Sequence changes in a nanobody against a bacterial peptidyl-prolyl cis-trans isomerase

The target is a bacterial peptidyl-prolyl cis-trans isomerase: MPSDKNRIYLLGLAILVGAATLYFNSKKGADFPAPSTSNQEIIVTNSASADTITTASGLQYRVLTEGSGTESPGPTNVVTVHYSGKLTNGVEFDSSYQRNQPASFPVNGVIRGWTEALQLMHVGDKWELTIPPDLGYGSRGAGNAIPPDATLIFEVELLEIK

The starting nanobody, numbered sequentially like the target, is: QVQLVESGGGLVQAGGSLRLSCAASGLTLSNYNMAWFRRAPGKEREFVAAIGRYRGSTYYADSVKGRFTISRDHAKNTVSLQMNSLRPEDTAVYYCAASSRLFLAWSPITSNYDYWGQGTRVTVSA

Computed backbone of the complex, before any changes:
């Protein structure tokens, strides 16, 4: 395997069409802001690990645990996960691990970065997600908790598709 | 400390209208996703409508689409549910709920909501 001229994916093959479709669908009619071009440049600077994969939308992920499942959720599914979320400064803003209780969410009711990642994951996977502002809360942020142009870091463990 | 207080419930004939209101104290609506749920006698709570915190996008259960409208007023710190063309099957206790989950816009899942009102009863007579 010429492993991985990840630049090949960046040169605009049919793969971009599939990712672009998911990307545009997740933006349509949603409560979340549209992406901005300057945010995509910021995403590149946050990709520090050789194990990190960047999708066409700018979502970054690193596989922490590879599960044995073969199914991925669709956009209308409910998933059960363990998760934690933090800002790039290390401040944790939410964790199901702290509650020792998994949580369930609709795939199409969450931020765009989660909606994309979940549909790529299989049951049993645990991923670290780096979600650029375009796939989160954009330049406006969310109240006092999420500043403008914030990159969000999540660990998401997919336990079940309902 | 945080309180959600529903009002506007009552008895109405089928085909009529009611407007529910949820007054929030101890929280600011811009920091929360707000929803209405209902519980009919002998049933579990079911999702009715939600409004997202950022752009105010609205989401509705299929059973109420076109008849119910969720809205919010940041100045009064209230969320409202306008219920038109009411049917006997809309009879339930209606609950206002708030979620602090930042990555969530809407959810039909009750455990996704951190704060709940005590409910207001709506009875729709045939």
């Amino acid at each position: 395997m010429p492993s991985d001229k990840n630049r090949i994916y960046l040169l605009g093959l049919a793969i971009l069409v599939g990712a672009a479709t998911l990307y545009f669908n997740s933006k349509k009619g949603a409560d979340f802001p549209a992406p901005s071009t300057s945010n995509q440049e910021i995403i590149v600077t946050n990709s520090a690990s050789a194990d990190t994969i960047t999708t066409a939308s700018g979502l970054q992920y690193r596989v922490l645990t590879e599960g044995s499942g073969t199914e991925s959720p669709g956009p209308t599914n409910v998933v059960t996960v363990h998760y934690s979320g933090k800002l790039t400064n290390g401040v944790e803003f939410d964790s199901s691990y702290q509650r020792n209780q998994p949580a369930s969410f609709p795939v199409n009711g969450v931020i765009r970065g989660w909606t994309e990642a979940l549909q790529l994951m299989h049951v049993g996977d645990k991923w670290e997600l780096t979600i650029p502002p375009d796939l989160g809360y954009g330049s406006r942020g969310a109240g006092n908790a999420i500043p403008p142009d914030a990159t969000l870091i999540f660990e998401v463990e997919l336990l079940e598709i309902k | 400390q945080v309180q959600l207080v529903e009002s506007g419930g009552g008895l109405v004939q089928a085909g009529g209208s009611l407007r529910l209101s949820c007054a929030a104290s101890g929280l600011t609506l811009s920091n929360y996703n707000m929803a209405w749920f209902r519980r009919a006698p002998g049933k579990e709570r079911e999702f009715v409508a939600a409004i997202g915190r950022y752009r105010g996008s609205t989401y509705y259960a299929d059973s109420v689409k076109g008849r119910f409208t969720i809205s919010r007023d940041h100045a009064k710190n209230t969320v409202s549910l306008q219920m038109n063309s009411l049917r006997p099957e809309d009879t339930a206790v209606y609950y206002c709920a708030a979620s602090s989950r930042l990555f969530l816009a809407w959810s039909p899942i009750t455990s996704n909501y951190d704060y709940w009102g005590q409910g207001t009863r709506v009875t729709v007579s045939a």

All structures and binding outcomes here come from computation, and none has been confirmed by measurement.

The first mutant changes binder Trp106 to Tyr, and the predicted effect on binding is neutral. In CDR3, Trp106 rests against target Gly109 and shares a backbone-to-backbone hydrogen bond with it. Tyrosine keeps both interactions and also touches and hydrogen bonds to target Asn108. The extra contacts bring no evident benefit, so the starting design remains the running best.

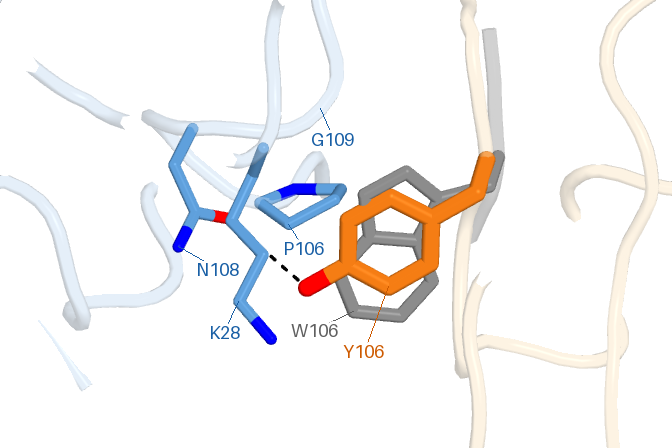
Binder Trp106 to Tyr, with the old side chain gray, the new one orange, and target Pro106, Asn108 and Gly109 blue. In every panel, a dashed line is a polar contact in that particular model; the description keeps to bonds found in a majority of the models.

For Ser57 to His with Asn112 to Arg, the predicted verdict is a severely impaired binder. Binder Ser57, in CDR2, contacts target Asp31, while Asn112, in CDR3, hydrogen bonds to the backbone of target Ser104 and lies against target Phe105. The mutant cannot be placed reliably on the target. Either larger side chain might be hard to accommodate, but their effects cannot be separated.

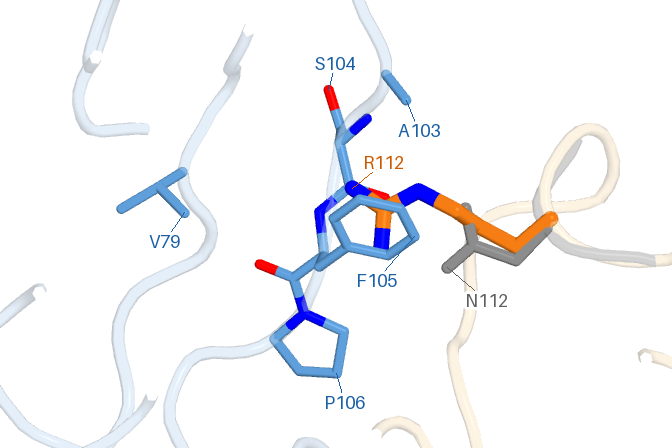
Binder Asn112 to Arg, laid onto the earlier pose beside target Ser104, Phe105 and Pro106.

With Phe103 to Met and Pro108 to Trp in place, the binder is expected to fall far short of the running best. In CDR3, Phe103 sits among target Tyr83, Phe105, Val110, Ile111 and Trp114, and Pro108 meets target Pro106. No dependable pose emerges for the mutant. Methionine may fill that hydrophobic pocket less well than a ring, or replacing proline with bulky tryptophan may upset the loop.

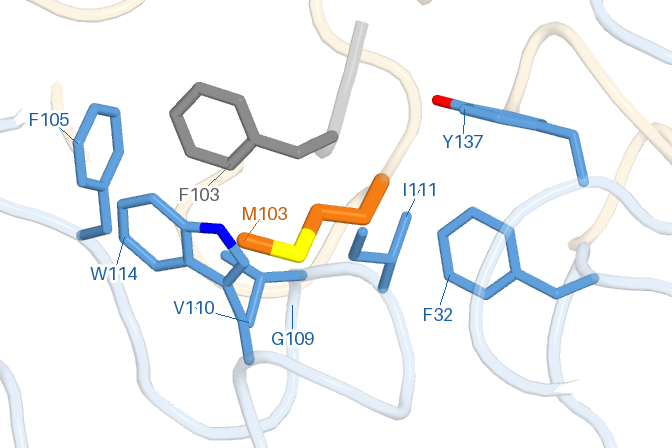
Binder Phe103 to Met, laid onto the earlier pose among target Phe105, Val110, Ile111 and Trp114.

In this binder, Arg55 to Asp plus Asn112 to Asp sharply reduces predicted binding. Beforehand, Arg55 in CDR2 contacts target Asp31, and binder Asn112 bonds to the backbone of target Ser104. The mutant's placement is too uncertain to read new contacts. Aspartate lacks asparagine's side-chain hydrogen bond donor, and the pair makes the binder more negative, so either effect could contribute.

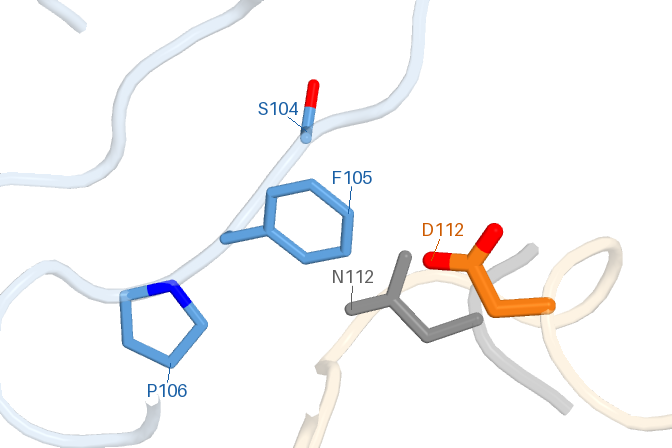
Binder Asn112 to Asp, with target Ser104, Phe105 and Pro106.

After Ala105 to Leu, the binder is predicted to hold the target more tightly than the running best does. This CDR3 alanine touches target Phe32 and shares a backbone hydrogen bond with target Gly109. Leucine keeps the bond and now nestles against target Gly109, Val110 and Ile111, so the gain plausibly comes from covering that hydrophobic patch. Elsewhere, binder Arg53 picks up target Ala142 and binder Leu104 picks up target Phe105, while binder Phe103 loses a backbone hydrogen bond to target Tyr137. This mutant becomes the running best.

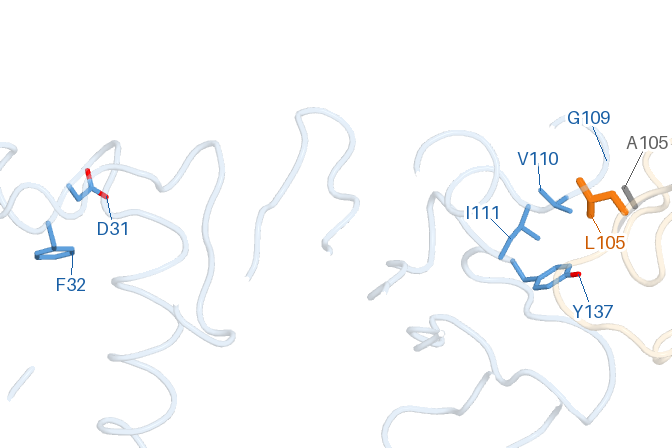
Binder Ala105 to Leu, with target Phe32, Gly109, Val110 and Ile111.

With Arg53 to Val and Asn112 to Phe, the computed affinity falls steeply. Arg53 in CDR2 leans on target Ala142 in the running best, but the mutant has no trustworthy pose for comparison. A phenylalanine side chain cannot hydrogen bond to target Ser104. Repeated losses in mutants that replace binder Asn112 suggest that it matters, although a second change is present each time.

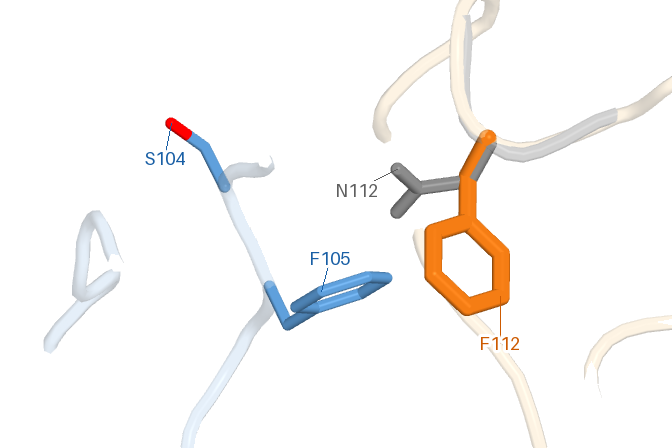
Binder Asn112 to Phe, laid onto the earlier pose next to target Ser104 and Phe105.

Changing Leu102 to Asp has a strongly unfavorable effect on predicted binding. This CDR3 leucine lies against target Phe93, Ala145 and Ile146. Aspartate loses all of that packing but keeps the backbone hydrogen bond to target Tyr137, and binder Phe103 regains its own bond to that residue. Those bonds apparently cannot make up for putting a charge, which prefers water, beside a nonpolar surface.

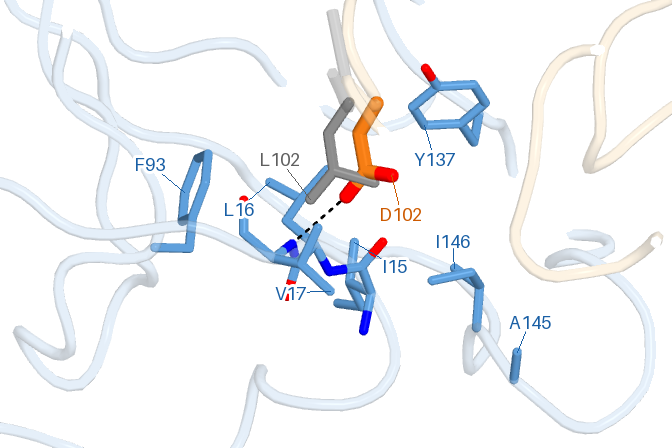
Binder Leu102 to Asp, with target Phe93, Tyr137, Ala145 and Ile146.

For Arg55 to Phe with Ile109 to Val, the computed verdict is an impaired binder. In the running best, binder Arg55 sits against target Arg140, and phenylalanine keeps that contact without the like charge. In CDR3, Ile109 spans target Val78, Ser104 and Phe105, whereas the shorter valine reaches only Ser104. The lost hydrophobic contact seems the likelier cause, though neither change is tested alone.

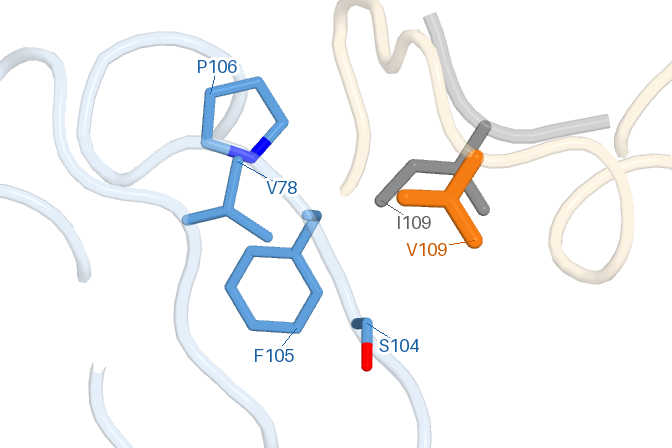
Binder Ile109 to Val, with target Val78, Ser104 and Phe105.

Carrying Leu105 to Gln and Ile109 to Thr, the binder is predicted to underperform the running best by a wide margin. Glutamine adds a hydrogen bond to the backbone of target Val110 but loses target Ile111. Threonine gives up isoleucine's packing for a bond to the backbone of target Ser104. Both changes exchange nonpolar contact for polar bonds, which probably do not repay the cost of shedding water.

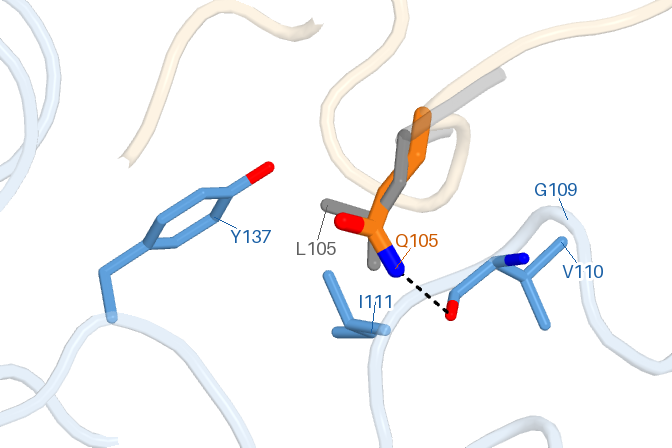
Binder Leu105 to Gln, with target Gly109, Val110 and Ile111.

Together, Arg101 to Tyr and Leu102 to Ile boost predicted binding. Arg101 in CDR3 sits close to the like charge of target Arg99, whereas tyrosine is neutral and settles against target Tyr83 and Phe105. Isoleucine keeps target Phe93, Ile146 and the backbone bond to Tyr137, but not Ala145. Binder Leu104 also eases off target Phe105. Trading repulsion for packing is a reasonable explanation, although the credit belongs to the pair. Both changes join Leu105 in the running best.

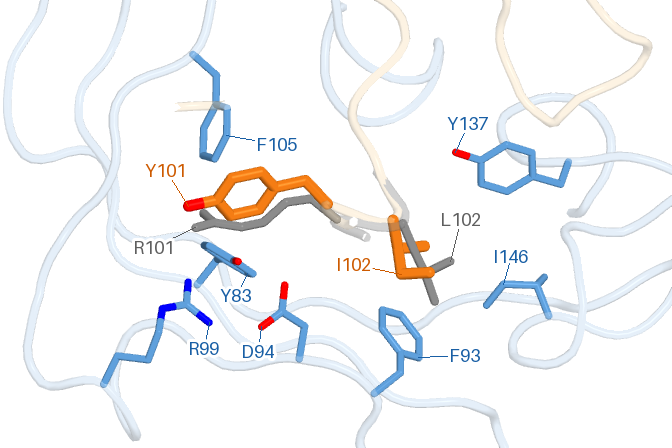
Binder Arg101 to Tyr and Leu102 to Ile, with target Tyr83, Phe93, Arg99, Phe105 and Ile146.

After Tyr54 to Phe, the modelled binder holds on about as tightly as the running best. This CDR2 ring switches from target Tyr137 to target Arg140, while binder Arg55 stops resting on Arg140. The hydroxyl appears dispensable, but removing it gains nothing and Tyr54 stays.

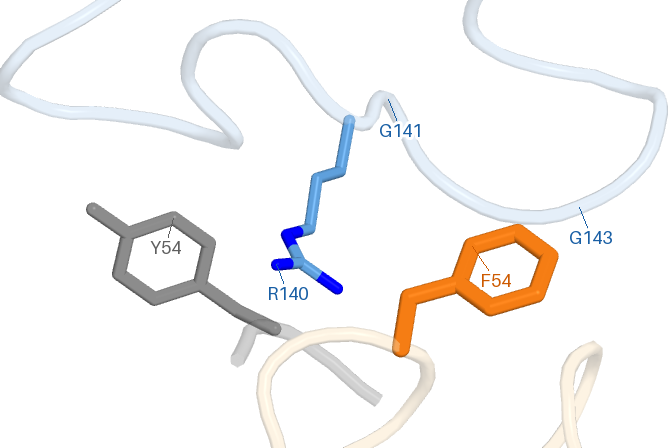
Binder Tyr54 to Phe, with the old binder laid onto the new pose near target Arg140, Gly141 and Gly143.

With Ser107 to Phe, the expected affinity drops a long way. The small CDR3 serine sits against target Pro106, and the mutant yields no convincing bound arrangement. There may be too little room for a ring here, though there are no new contacts to confirm that.

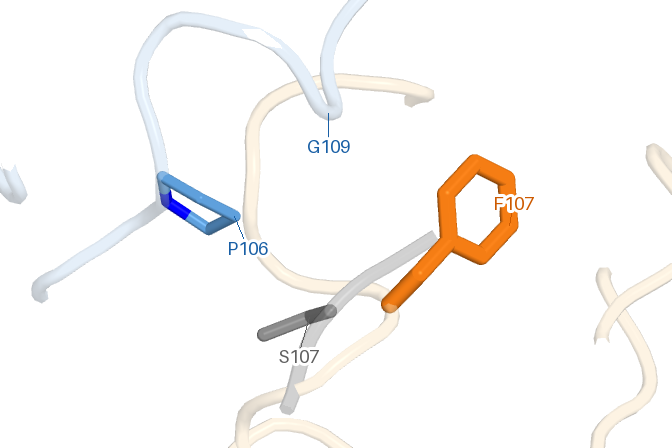
Binder Ser107 to Phe, laid onto the earlier pose beside target Pro106 and Gly109.

Combining Arg55 to Ser with Leu105 to Val has essentially no predicted effect on binding. Serine removes the like charge near target Arg140 but only grazes that residue. Valine preserves leucine's contacts with target Gly109, Val110 and Ile111, including the backbone bond. A smaller branched hydrophobe seems sufficient at binder position 105, at least in this pairing. Neither change is kept.

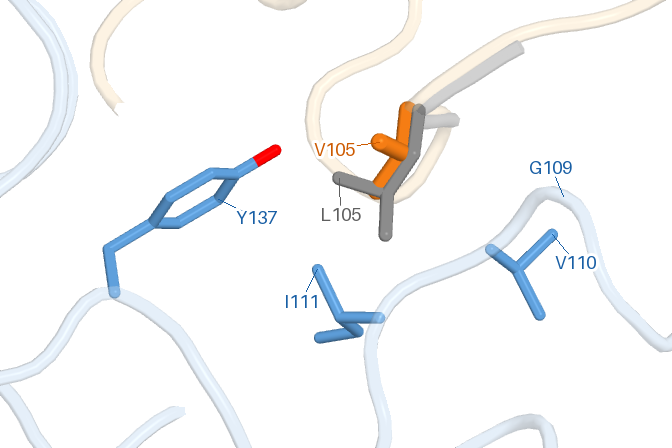
Binder Leu105 to Val, with target Gly109, Val110 and Ile111.

For Trp106 to His, the prediction is an equivalent binder. Histidine no longer presses against target Asn108, but it retains the hydrogen bond to that residue's backbone, along with the contact and backbone bond to target Gly109. As with tyrosine, the result suggests that the large indole adds little. The running best keeps Trp106.

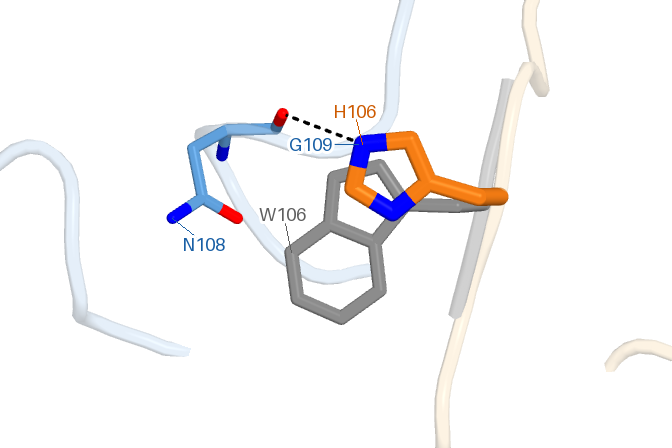
Binder Trp106 to His, with target Asn108 and Gly109.

With Tyr101 to Arg and Leu104 to Ile in place, the binder is predicted to trail far behind the running best. Arginine gives up target Tyr83 and Phe105 and returns to the positive charge of target Arg99. Binder residue 104 only brushes the target either way, while binder Ser107 and Asn112 lose their packing against target Pro106 and Phe105, respectively. Renewed repulsion would fit, but isoleucine may also disturb the loop.

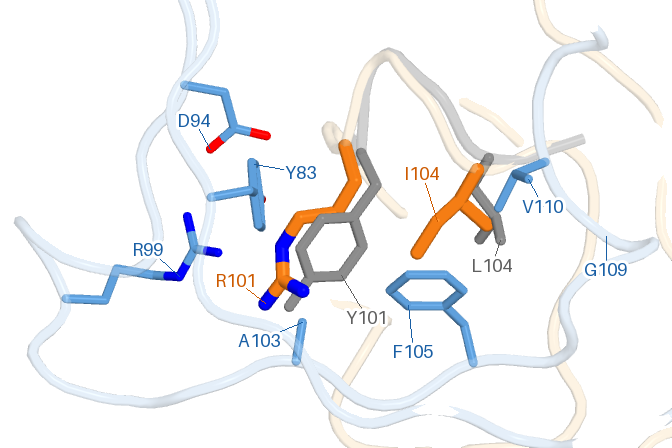
Binder Tyr101 to Arg and Leu104 to Ile, with target Tyr83, Arg99, Phe105 and Val110.

On its own, Tyr101 to Val does not appreciably alter predicted binding. Valine keeps target Phe105 and loses target Tyr83, and the pose shifts. This suggests that an uncharged side chain able to reach target Phe105 is enough, with no need for a ring. Tyr101 is retained.

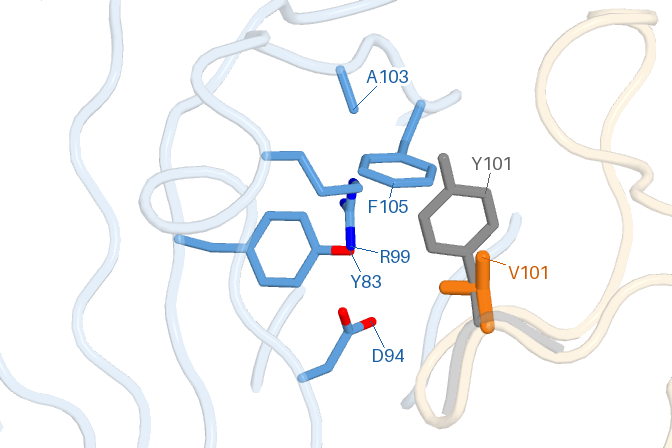
Binder Tyr101 to Val, with target Tyr83, Arg99 and Phe105.

After Arg53 to Met and Trp106 to Asn, the binder is expected to grip about as firmly as the running best. Methionine keeps target Ala142 but loses Tyr137, and asparagine keeps only the backbone bond to target Gly109. That bond survives every change at binder position 106, which may explain the tolerance there. The running best is unchanged.

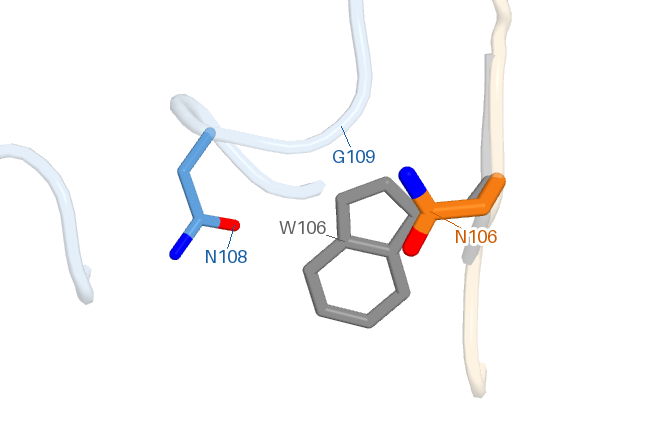
Binder Trp106 to Asn, with target Asn108 and Gly109.

With Ser30 to Asp and Leu104 to Phe, the predicted affinity falls. Ser30 in CDR1 skims target Ala142 and Gly143, and aspartate makes no consistent contact. Phenylalanine turns a glancing contact with target Val110 into a firm one, but binder Phe103 loses its packing against target Ile111, as does binder Leu105 against target Gly109. The ring may be displacing its neighbors, though the aspartate cannot be ruled out.

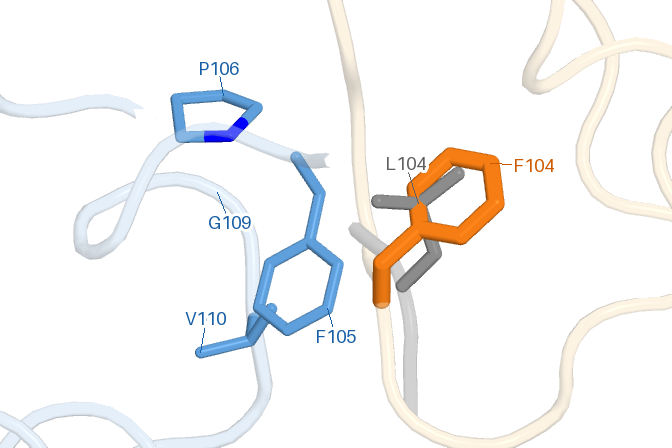
Binder Leu104 to Phe, with target Phe105, Pro106, Gly109 and Val110.

The best design overall carries Arg101 to Tyr, Leu102 to Ile and Ala105 to Leu. It is predicted to bind far better than the start, with moderate confidence in the modelled interface.

Its sequence is: QVQLVESGGGLVQAGGSLRLSCAASGLTLSNYNMAWFRRAPGKEREFVAAIGRYRGSTYYADSVKGRFTISRDHAKNTVSLQMNSLRPEDTAVYYCAASSYIFLLWSPITSNYDYWGQGTRVTVSA

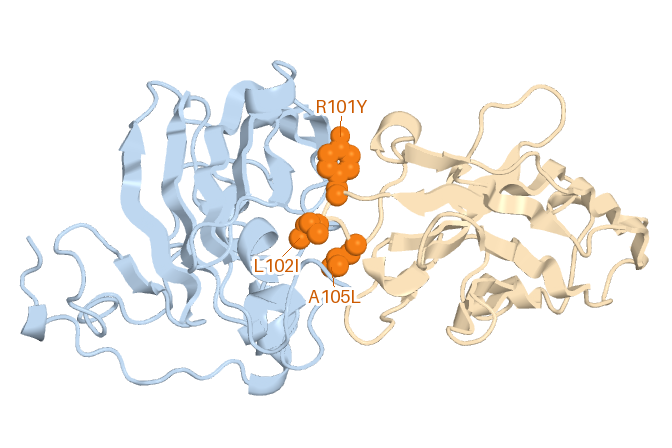
The whole final complex, with the target pale blue, the binder pale orange, and the side chains that differ from the start as orange spheres.

For this target, the predictions favor an interface carried by hydrophobic CDR3 side chains. Binder Phe103 occupies the pocket formed by target Tyr83, Phe105, Val110, Ile111, Trp114 and Phe154. Around it, the favored binder residues are uncharged Tyr or Val at 101 near target Arg99, Leu or Ile at 102 against target Phe93 and Ile146, and Leu or Val at 105 against target Val110 and Ile111. The predictions also favor keeping the small binder Ser107 and, on the evidence of paired changes only, Phe103, Leu104, Pro108, Ile109 and Asn112.

Binder position 106 accepts varied side chains while its backbone bonds to target Gly109, and CDR2 positions 53 to 55 tolerate some changes. The things the predictions argue against in the binder are a negative charge at 102 and a bulky ring at 107, and, less certainly, a positive charge at 101, extra bulk at 104, and polar replacements for the hydrophobic side chains at 105 and 109.